User: The target is a bacterial lipocalin-like domain-containing protein: MRAANLYKWMQNGISLVGCSMTVPAEKVYGTYVASYPFGTETITLDRDGTFVQRVEIKQEDPVTVRGTWDFDAKESRANFYGALIVADGFDHLRGDWRTVTTGIVSLDVERHWFRVVMGSAATYPYIKQ

The starting binder is a 125-residue nanobody: QVQLVESGGGSVQAGGSLRLSCAASGYTLSDFTMGWFRQAPGKEREGVAALSKDAGFRYYADSVKGRFTVSLDNAKNTVYLQMNSLKPEDTALYYCAARNTSSFGLLNEGGYDYWGQGTQVTVSA

Co-folded model of the target and the binder:
């Protein structure tokens, strides 16, 4: 009875993992890379609630910004204050990508197999290194 | 032409919740960046929340952080604004808007090409 039910539950593990799609806070810290046809971006999330974002666009000077972040563990979302938005879901570089945002950028943080990903639905997601 | 229709507005007491809906016919909303804007009487229209193309990220005005959530239901082709912990200051006419360009800030109304007619939200003390 219990072993068979546990086995069926484990065979449907994707429903348990997929339904939760949450990431514990200790797995969220670290360095993430987004790769674009026109450049790369790195965001490093520190335990002290700060981040560093470096954007390297082909044939342009790199830009580095710093800001603060927090994590909503219930919703598995990282919230960023003072971030750049390089590409907002289109296949091209934002015209004002060098302007630090004044609002809050919120990205879902998910575990896909053995990878932690921020913004997994985006064209250019952030992949934890 | 994209035609956006908002619904779900109404009256609620402070601390309450409402969910606004934004639907379009003939278009797939996940192909657009979607924004929610609001205008209180005598004030300029302001951006409240945005959901990027493909629901890749969400962007919020600081004034609604932690209280409002924007989302997309692909099956219903509908964008929602869930508004929790409502305050009298949230009283406004709420508009849904869509854009397919990235030349402007996400909460800058000048970047949005298509607009709904608005739905009224009234929050009483």
């Amino acid at each position: 009875m219990r072993a068979a039910n546990l086995y069926k539950w484990m065979q449907n593990g994707i429903s348990l993992v997929g339904c939760s799609m949450t990431v514990p806070a200790e797995k969220v810290y670290g360095t993430y890379v987004a790769s674009y046809p026109f450049g790369t971006e790195t965001i490093t999330l520190d335990r002290d609630g700060t981040f560093v974002q470096r954007v390297e666009i082909k044939q342009e000077d790199p830009v580095t910004v710093r800001g603060t972040w927090d994590f909503d563990a219930k919703e598995s979302r990282a919230n960023f204050y003072g971030a750049l938005i390089v590409a907002d879901g289109f296949d091209h570089l934002r015209g004002d990508w060098r302007t630090v945002t004044t609002g809050i950028v919120s990205l879902d943080v998910e575990r896909h197999w053995f990878r932690v990903v921020m913004g997994s639905a985006a064209t250019y997601p952030y992949i934890k290194q | 032409q994209v035609q956006l229709v908002e619904s779900g507005g109404g009256s609620v007491q402070a601390g309450g919740s409402l969910r606004l809906s934004c639907a379009a016919s003939g278009y797939t909303l996940s192909d657009f960046t979607m924004g929610w804007f609001r205008q209180a009487p005598g004030k300029e229209r302001e951006g409240v929340a945005a959901l990027s193309k493909d629901a890749g990220f969400r962007y919020y005005a600081d004034s609604v952080k932690g209280r409002f959530t924007v989302s997309l239901d692909n099956a219903k082709n509908t964008v929602y604004l869930q508004m929790n912990s409502l305050k009298p200051e949230d009283t406004a006419l709420y508009y849904c808007a869509a854009r397919n360009t990235s030349s402007f800030g996400l909460l800058n109304e000048g970047g949005y090409d298509y607009w709904g007619q608005g739905t009224q939200v009234t929050v009483s003390a």

Where does it sit on the target?

Advisor: It covers a site made of strands and loops. All structures and binding effects here are computed predictions, not experimental measurements. The binder's CDR2 and adjoining framework run along target I104 to D108, with binder R58 and Y60 pairing backbone to backbone with target S106 and I104. CDR3 meets the target loop from D88 to D96, where binder R99 forms a salt bridge with target D88.

User: In the first trial, would D54→R in the binder tighten or loosen its grip on the target?

Advisor: Tighten it, by prediction. In CDR2, D54 only grazes target G89, A121 and T123. Arginine lies against target G89 and F90, hydrogen-bonds to the G89 backbone and forms a backbone hydrogen bond with T123, while several other contacts shift. A long, positive side chain may better suit a loop bearing the acidic D88. This design becomes the baseline.

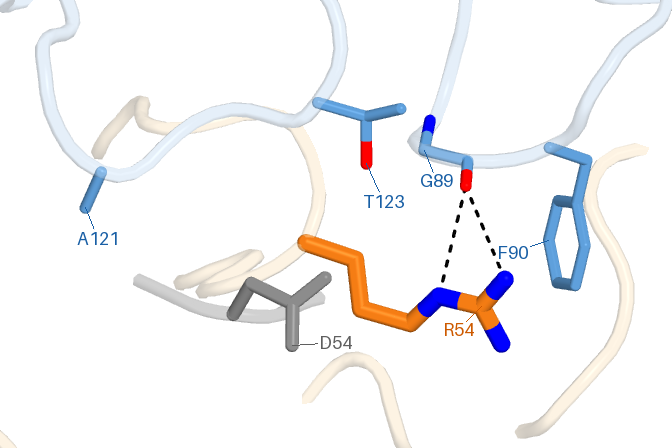
D54→R near target G89, F90, A121 and T123, with the old side chain gray, the new one orange and target residues blue. Here and below, any dashes link polar atoms that lie close in one sampled model; the text counts only contacts that most of the models share.

User: Does R58→W leave the binder's affinity intact?

Advisor: No, predicted affinity drops sharply. Besides its backbone bond to target S106, binder R58 forms a salt bridge with target D108, despite the nearby positive R77. Tryptophan cannot supply that charge pair, but the variant has no reliable modelled placement, so its contacts are unknown.

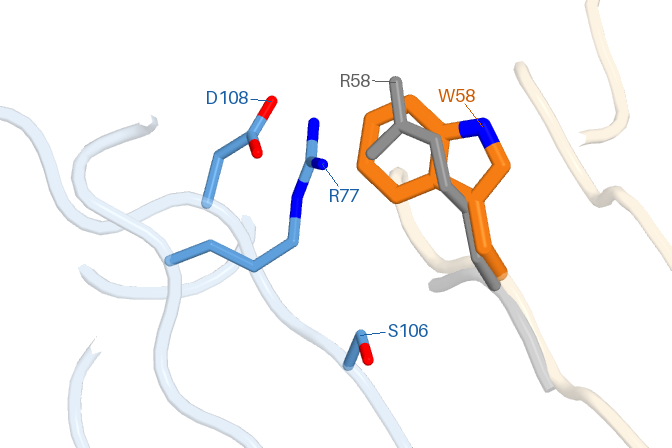
R58→W beside target R77, S106 and D108.

User: Tell me whether Y59→R leaves binding better or worse than the baseline.

Advisor: Far worse, as modelled. Y59 in CDR2 rests against target I85, T101, G103, I104 and V105 and hydrogen-bonds to the G103 backbone. The arginine variant cannot be placed with confidence. A flexible, charged chain is probably a poor substitute for a ring on this uncharged patch.

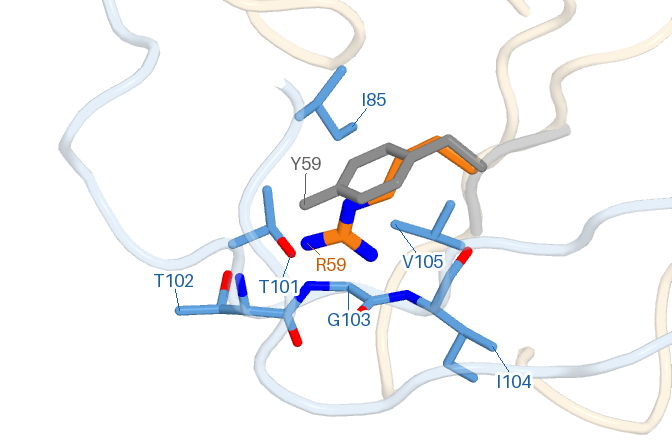
Y59→R laid onto the earlier pose, with target I85 and T101 to V105.

User: Is L106→V a neutral replacement as far as binding goes?

Advisor: No, it is predicted to be detrimental. L106 in CDR3 just brushes target I85 and D88. The shorter valine settles against I85, and binder K53 gains contact with target A121, while binder S102 leaves target D88. These exchanges do not clearly explain the decline.

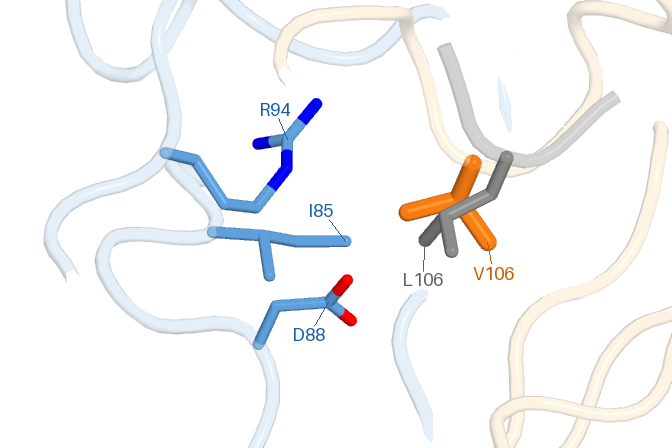
L106→V with target I85, D88 and R94.

User: Would the A55→P variant bind less well than the baseline?

Advisor: Yes, much less well, in the prediction. A55 in CDR2 sits against target D88, and no dependable pose emerges with proline. Proline restricts the backbone and removes its amide hydrogen, so it may distort this turn.

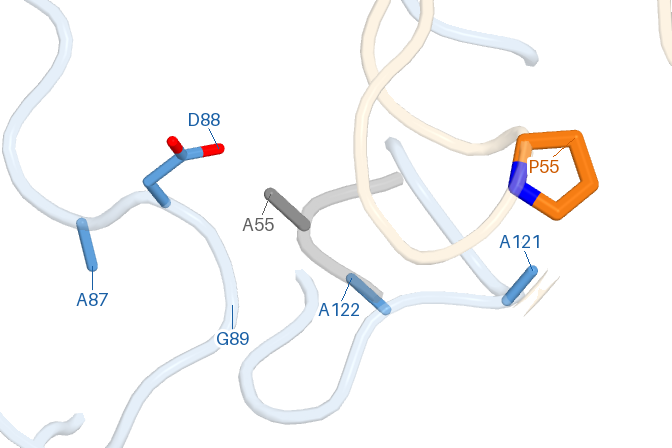
A55→P laid onto the earlier pose, with target A87, D88, G89, A121 and A122.

User: How does the R58→T variant compare with the baseline in affinity?

Advisor: Its predicted affinity falls short. Threonine keeps the backbone bond to target S106 and avoids the like charge of target R77, but gives up the salt bridge to D108. That suggests the bridge is worth more than the repulsion costs.

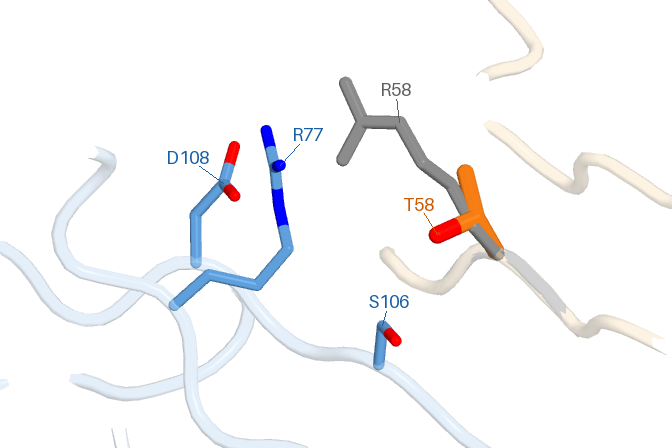
R58→T beside target R77, S106 and D108.

User: Would Y59→H tighten or loosen the grip?

Advisor: Loosen it, according to the prediction. Histidine still touches target T101 and V105, and hydrogen-bonds to the backbone of target T102 instead of G103. It loses tyrosine's packing against I85, G103 and I104, so the smaller ring seems to cover too little of the patch.

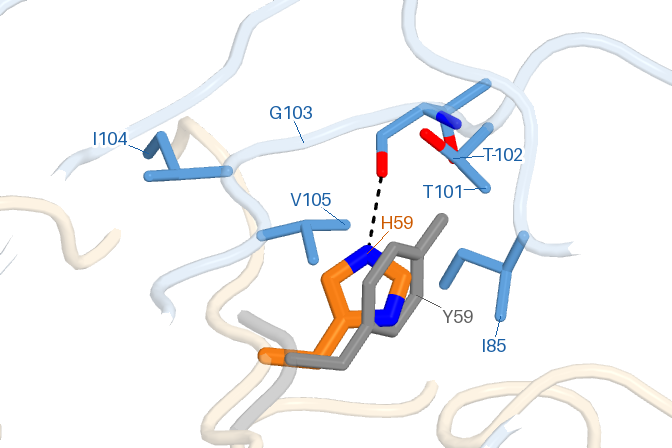
Y59→H with target I85 and T101 to V105.

User: Does R58→K leave affinity intact?

Advisor: No, computed affinity drops. Lysine retains the backbone bond to target S106 and remains near the positive R77, yet forms no salt bridge with target D108. Charge alone appears insufficient, and arginine's longer reach and forked tip may be what allow the pairing.

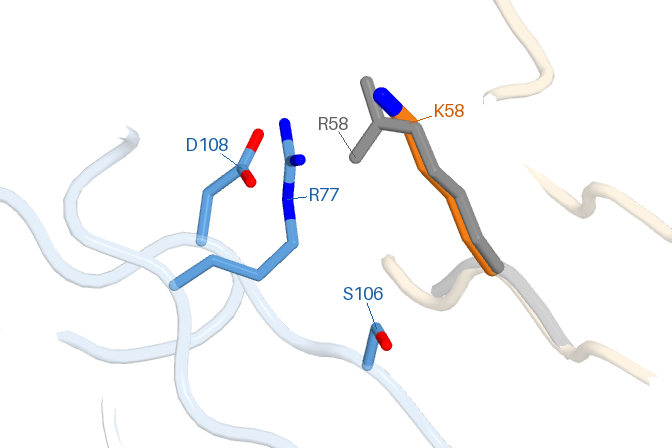
R58→K beside target R77, S106 and D108.

User: Tell me whether L106→W makes binding better or worse.

Advisor: Much worse, by prediction. Tryptophan presses against target I85 and D88, which leucine only skims, and binder S102 loses its contact with D88. The bulky ring may crowd CDR3, though the contacts do not account for so large a loss.

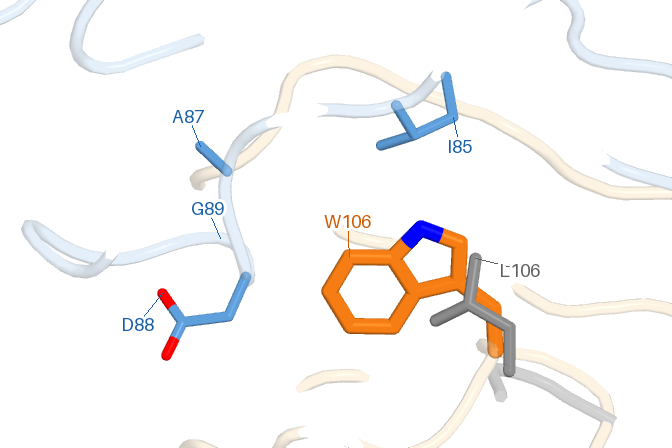
L106→W with target I85, A87, D88 and G89.

User: Is T101→R, in the binder's CDR3, neutral for binding?

Advisor: No, the modelled effect is detrimental. Threonine lies at the fringe of target D88 and F90. Arginine leans on F90, while binder S102 comes away from D88. The cause is unclear, and the baseline still carries only D54→R.

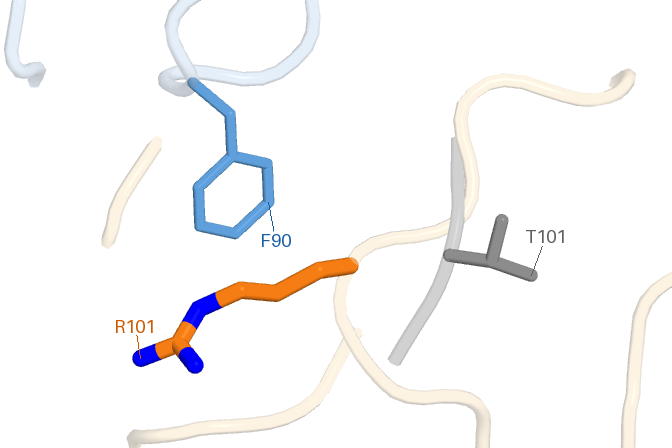
Binder T101→R near target F90, with the old binder laid onto the new pose.

User: Would the R99→G variant bind less well than the baseline?

Advisor: No, it is predicted to bind far better. The salt bridge to target D88 disappears, and glycine makes no lasting contact of its own. Binder A55 and S102 also leave D88, and R54 loses its hydrogen bond to target G89. In exchange, binder T101 and F104 gain hydrogen bonds to target R94. Removing the large side chain plausibly lets CDR3 settle differently against the target loop. The baseline now carries both D54→R and R99→G.

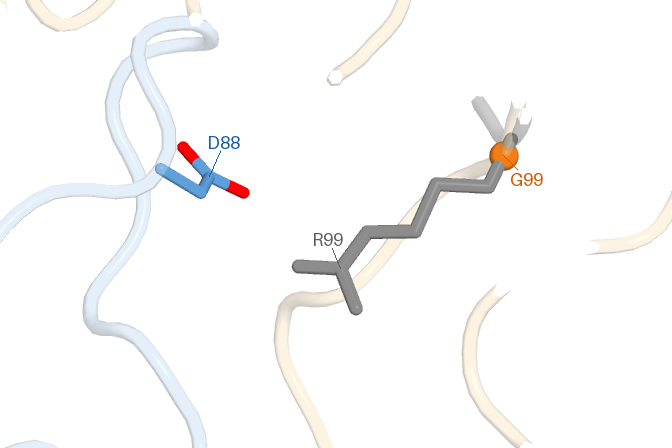
R99→G beside target D88.

User: How does Y59→S compare in affinity with this new baseline?

Advisor: It is expected to fall far short. Here tyrosine covers its usual patch and hydrogen-bonds to the backbones of target T102 and G103. Serine offers a hydrogen bond to the target I104 backbone but none of the packing, and CDR3 loses some contact with target R94. A hydroxyl without the ring appears inadequate.

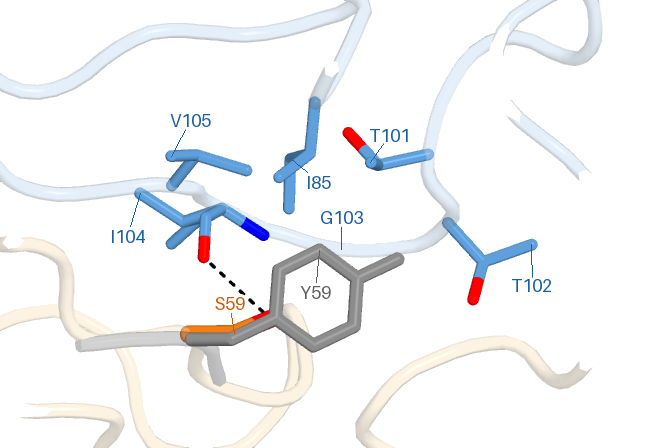
Y59→S with target I85 and T101 to V105.

User: Would Y59→I tighten or loosen the grip?

Advisor: Loosen it greatly, as modelled. Isoleucine touches target I85 and V105 but loses the rest of tyrosine's packing and its hydrogen bonds. Binder T101 also loses its bonds to target R94. Hydrophobicity alone seems insufficient where tyrosine supplies both a broad face and a polar tip.

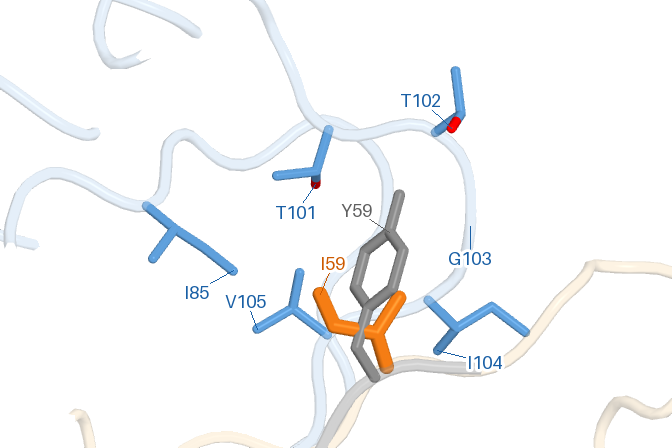
Y59→I with target I85 and T101 to V105.

User: Does R54→E leave affinity intact?

Advisor: No, predicted affinity drops. Glutamate keeps arginine's packing against target G89 and F90 and the backbone bond to T123, so lost contacts are no explanation. Both acidic residues tried here fare worse than arginine, which may reflect repulsion from target D88.

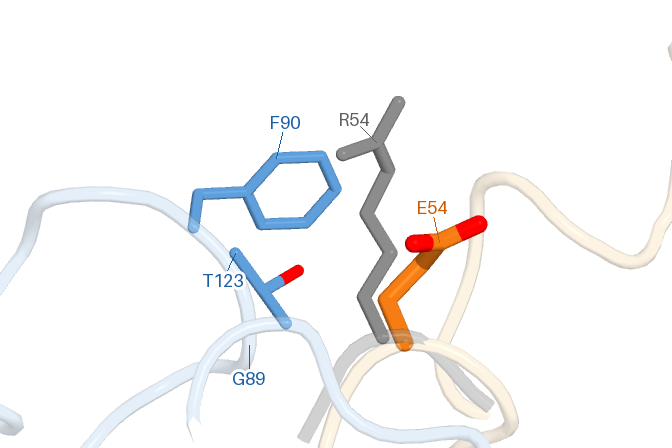
R54→E with target G89, F90 and T123.

User: Tell me whether G56→L leaves binding better or worse than the baseline.

Advisor: Worse, in the prediction. G56 in CDR2 makes only glancing contact, whereas leucine nestles against target G89, L107, G119 and A122. However, binder R54 loses its backbone bond to target T123, and binder T101 its bonds to target R94. The added bulk may push those partners apart.

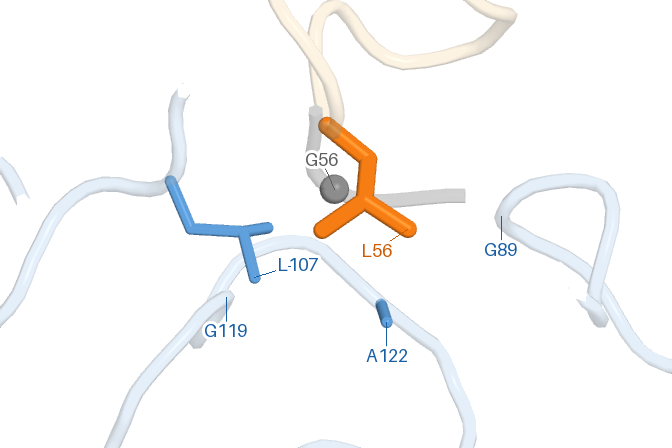
G56→L with target G89, L107, G119 and A122.

User: Is F57→I a neutral replacement for binding?

Advisor: Yes, it is predicted to be about neutral. Either side chain at this CDR2 position rests on target I85, suggesting that the contact needs no aromatic ring. Binder R54 and S102 gain hydrogen bonds to target G89 and D88 without clear benefit, so the baseline keeps F57.

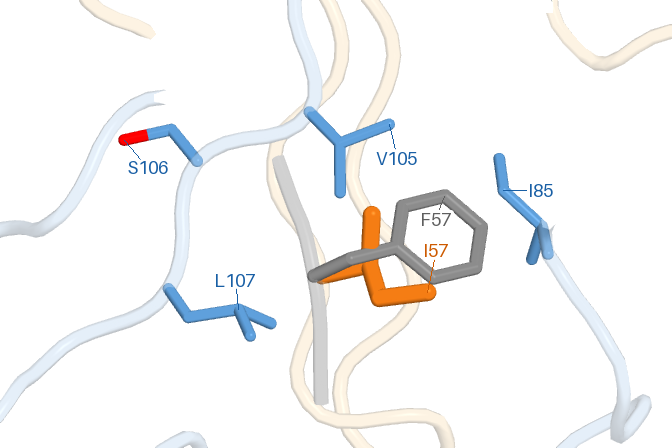
F57→I with target I85, V105, S106 and L107.

User: With R99→G now in place, would R58→W bind less well than the baseline?

Advisor: Yes, far less well, as computed. Tryptophan keeps the backbone bond to target S106 and lies against S106 and D108, but arginine's salt bridge to D108 and its packing against R77 are gone. As with threonine and lysine, the missing bridge is a likely contributor.

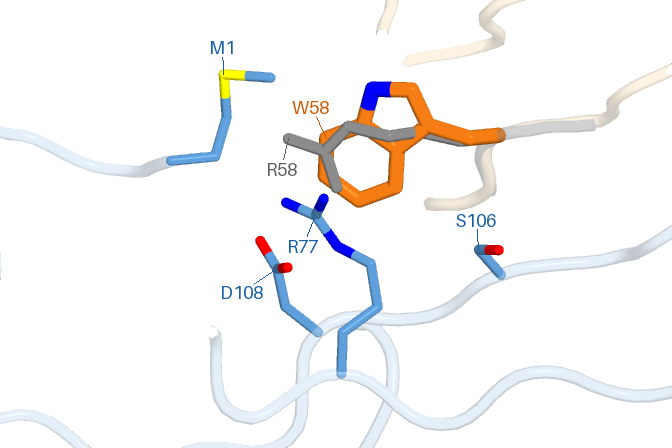
R58→W with target M1, R77, S106 and D108.

User: Which design comes out best overall?

Advisor: The one carrying D54→R and R99→G, which is predicted to bind far better than the starting nanobody: QVQLVESGGGSVQAGGSLRLSCAASGYTLSDFTMGWFRQAPGKEREGVAALSKRAGFRYYADSVKGRFTVSLDNAKNTVYLQMNSLKPEDTALYYCAAGNTSSFGLLNEGGYDYWGQGTQVTVSA

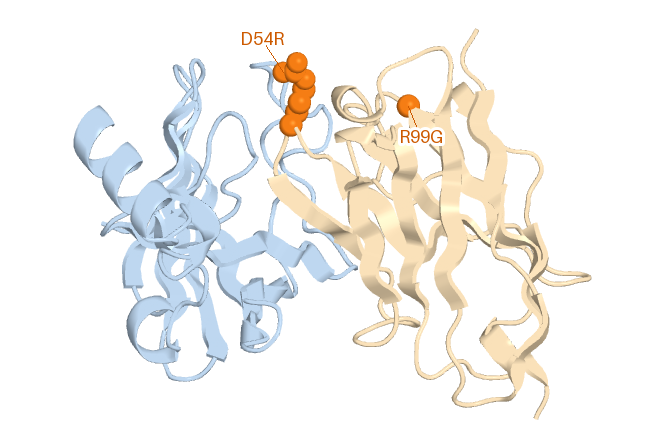
The final complex, with the target pale blue, the binder pale orange and the replacements at 54 and 99 as orange spheres.

User: What does this target want from a binder?

Advisor: The predictions favor an interface built on CDR2 and the adjoining framework, with the backbones of binder R58 and Y60 paired to the target strand. They favor arginine at 58 to reach target D108, tyrosine at 59 to cover target I85 and the stretch from T101 to V105, and arginine over an acidic residue at 54, beside target G89 and F90. Position 57 accepts phenylalanine or isoleucine against target I85.

In CDR3 they favor glycine over arginine at 99, apparently because binder T101 and F104 can then hydrogen-bond to target R94. Threonine is preferred to arginine at 101, and leucine to valine or tryptophan at 106, although those trials precede R99→G.

They argue against proline at 55, leucine at 56 and every replacement tried at 58 and 59. Extra packing alone is a poor guide, since the replacements at 56, 101 and 106 all touch more of the target yet lower predicted affinity. Salt bridges also need individual judgment: the one from binder R58 appears worth keeping, while the best design does without the one from R99.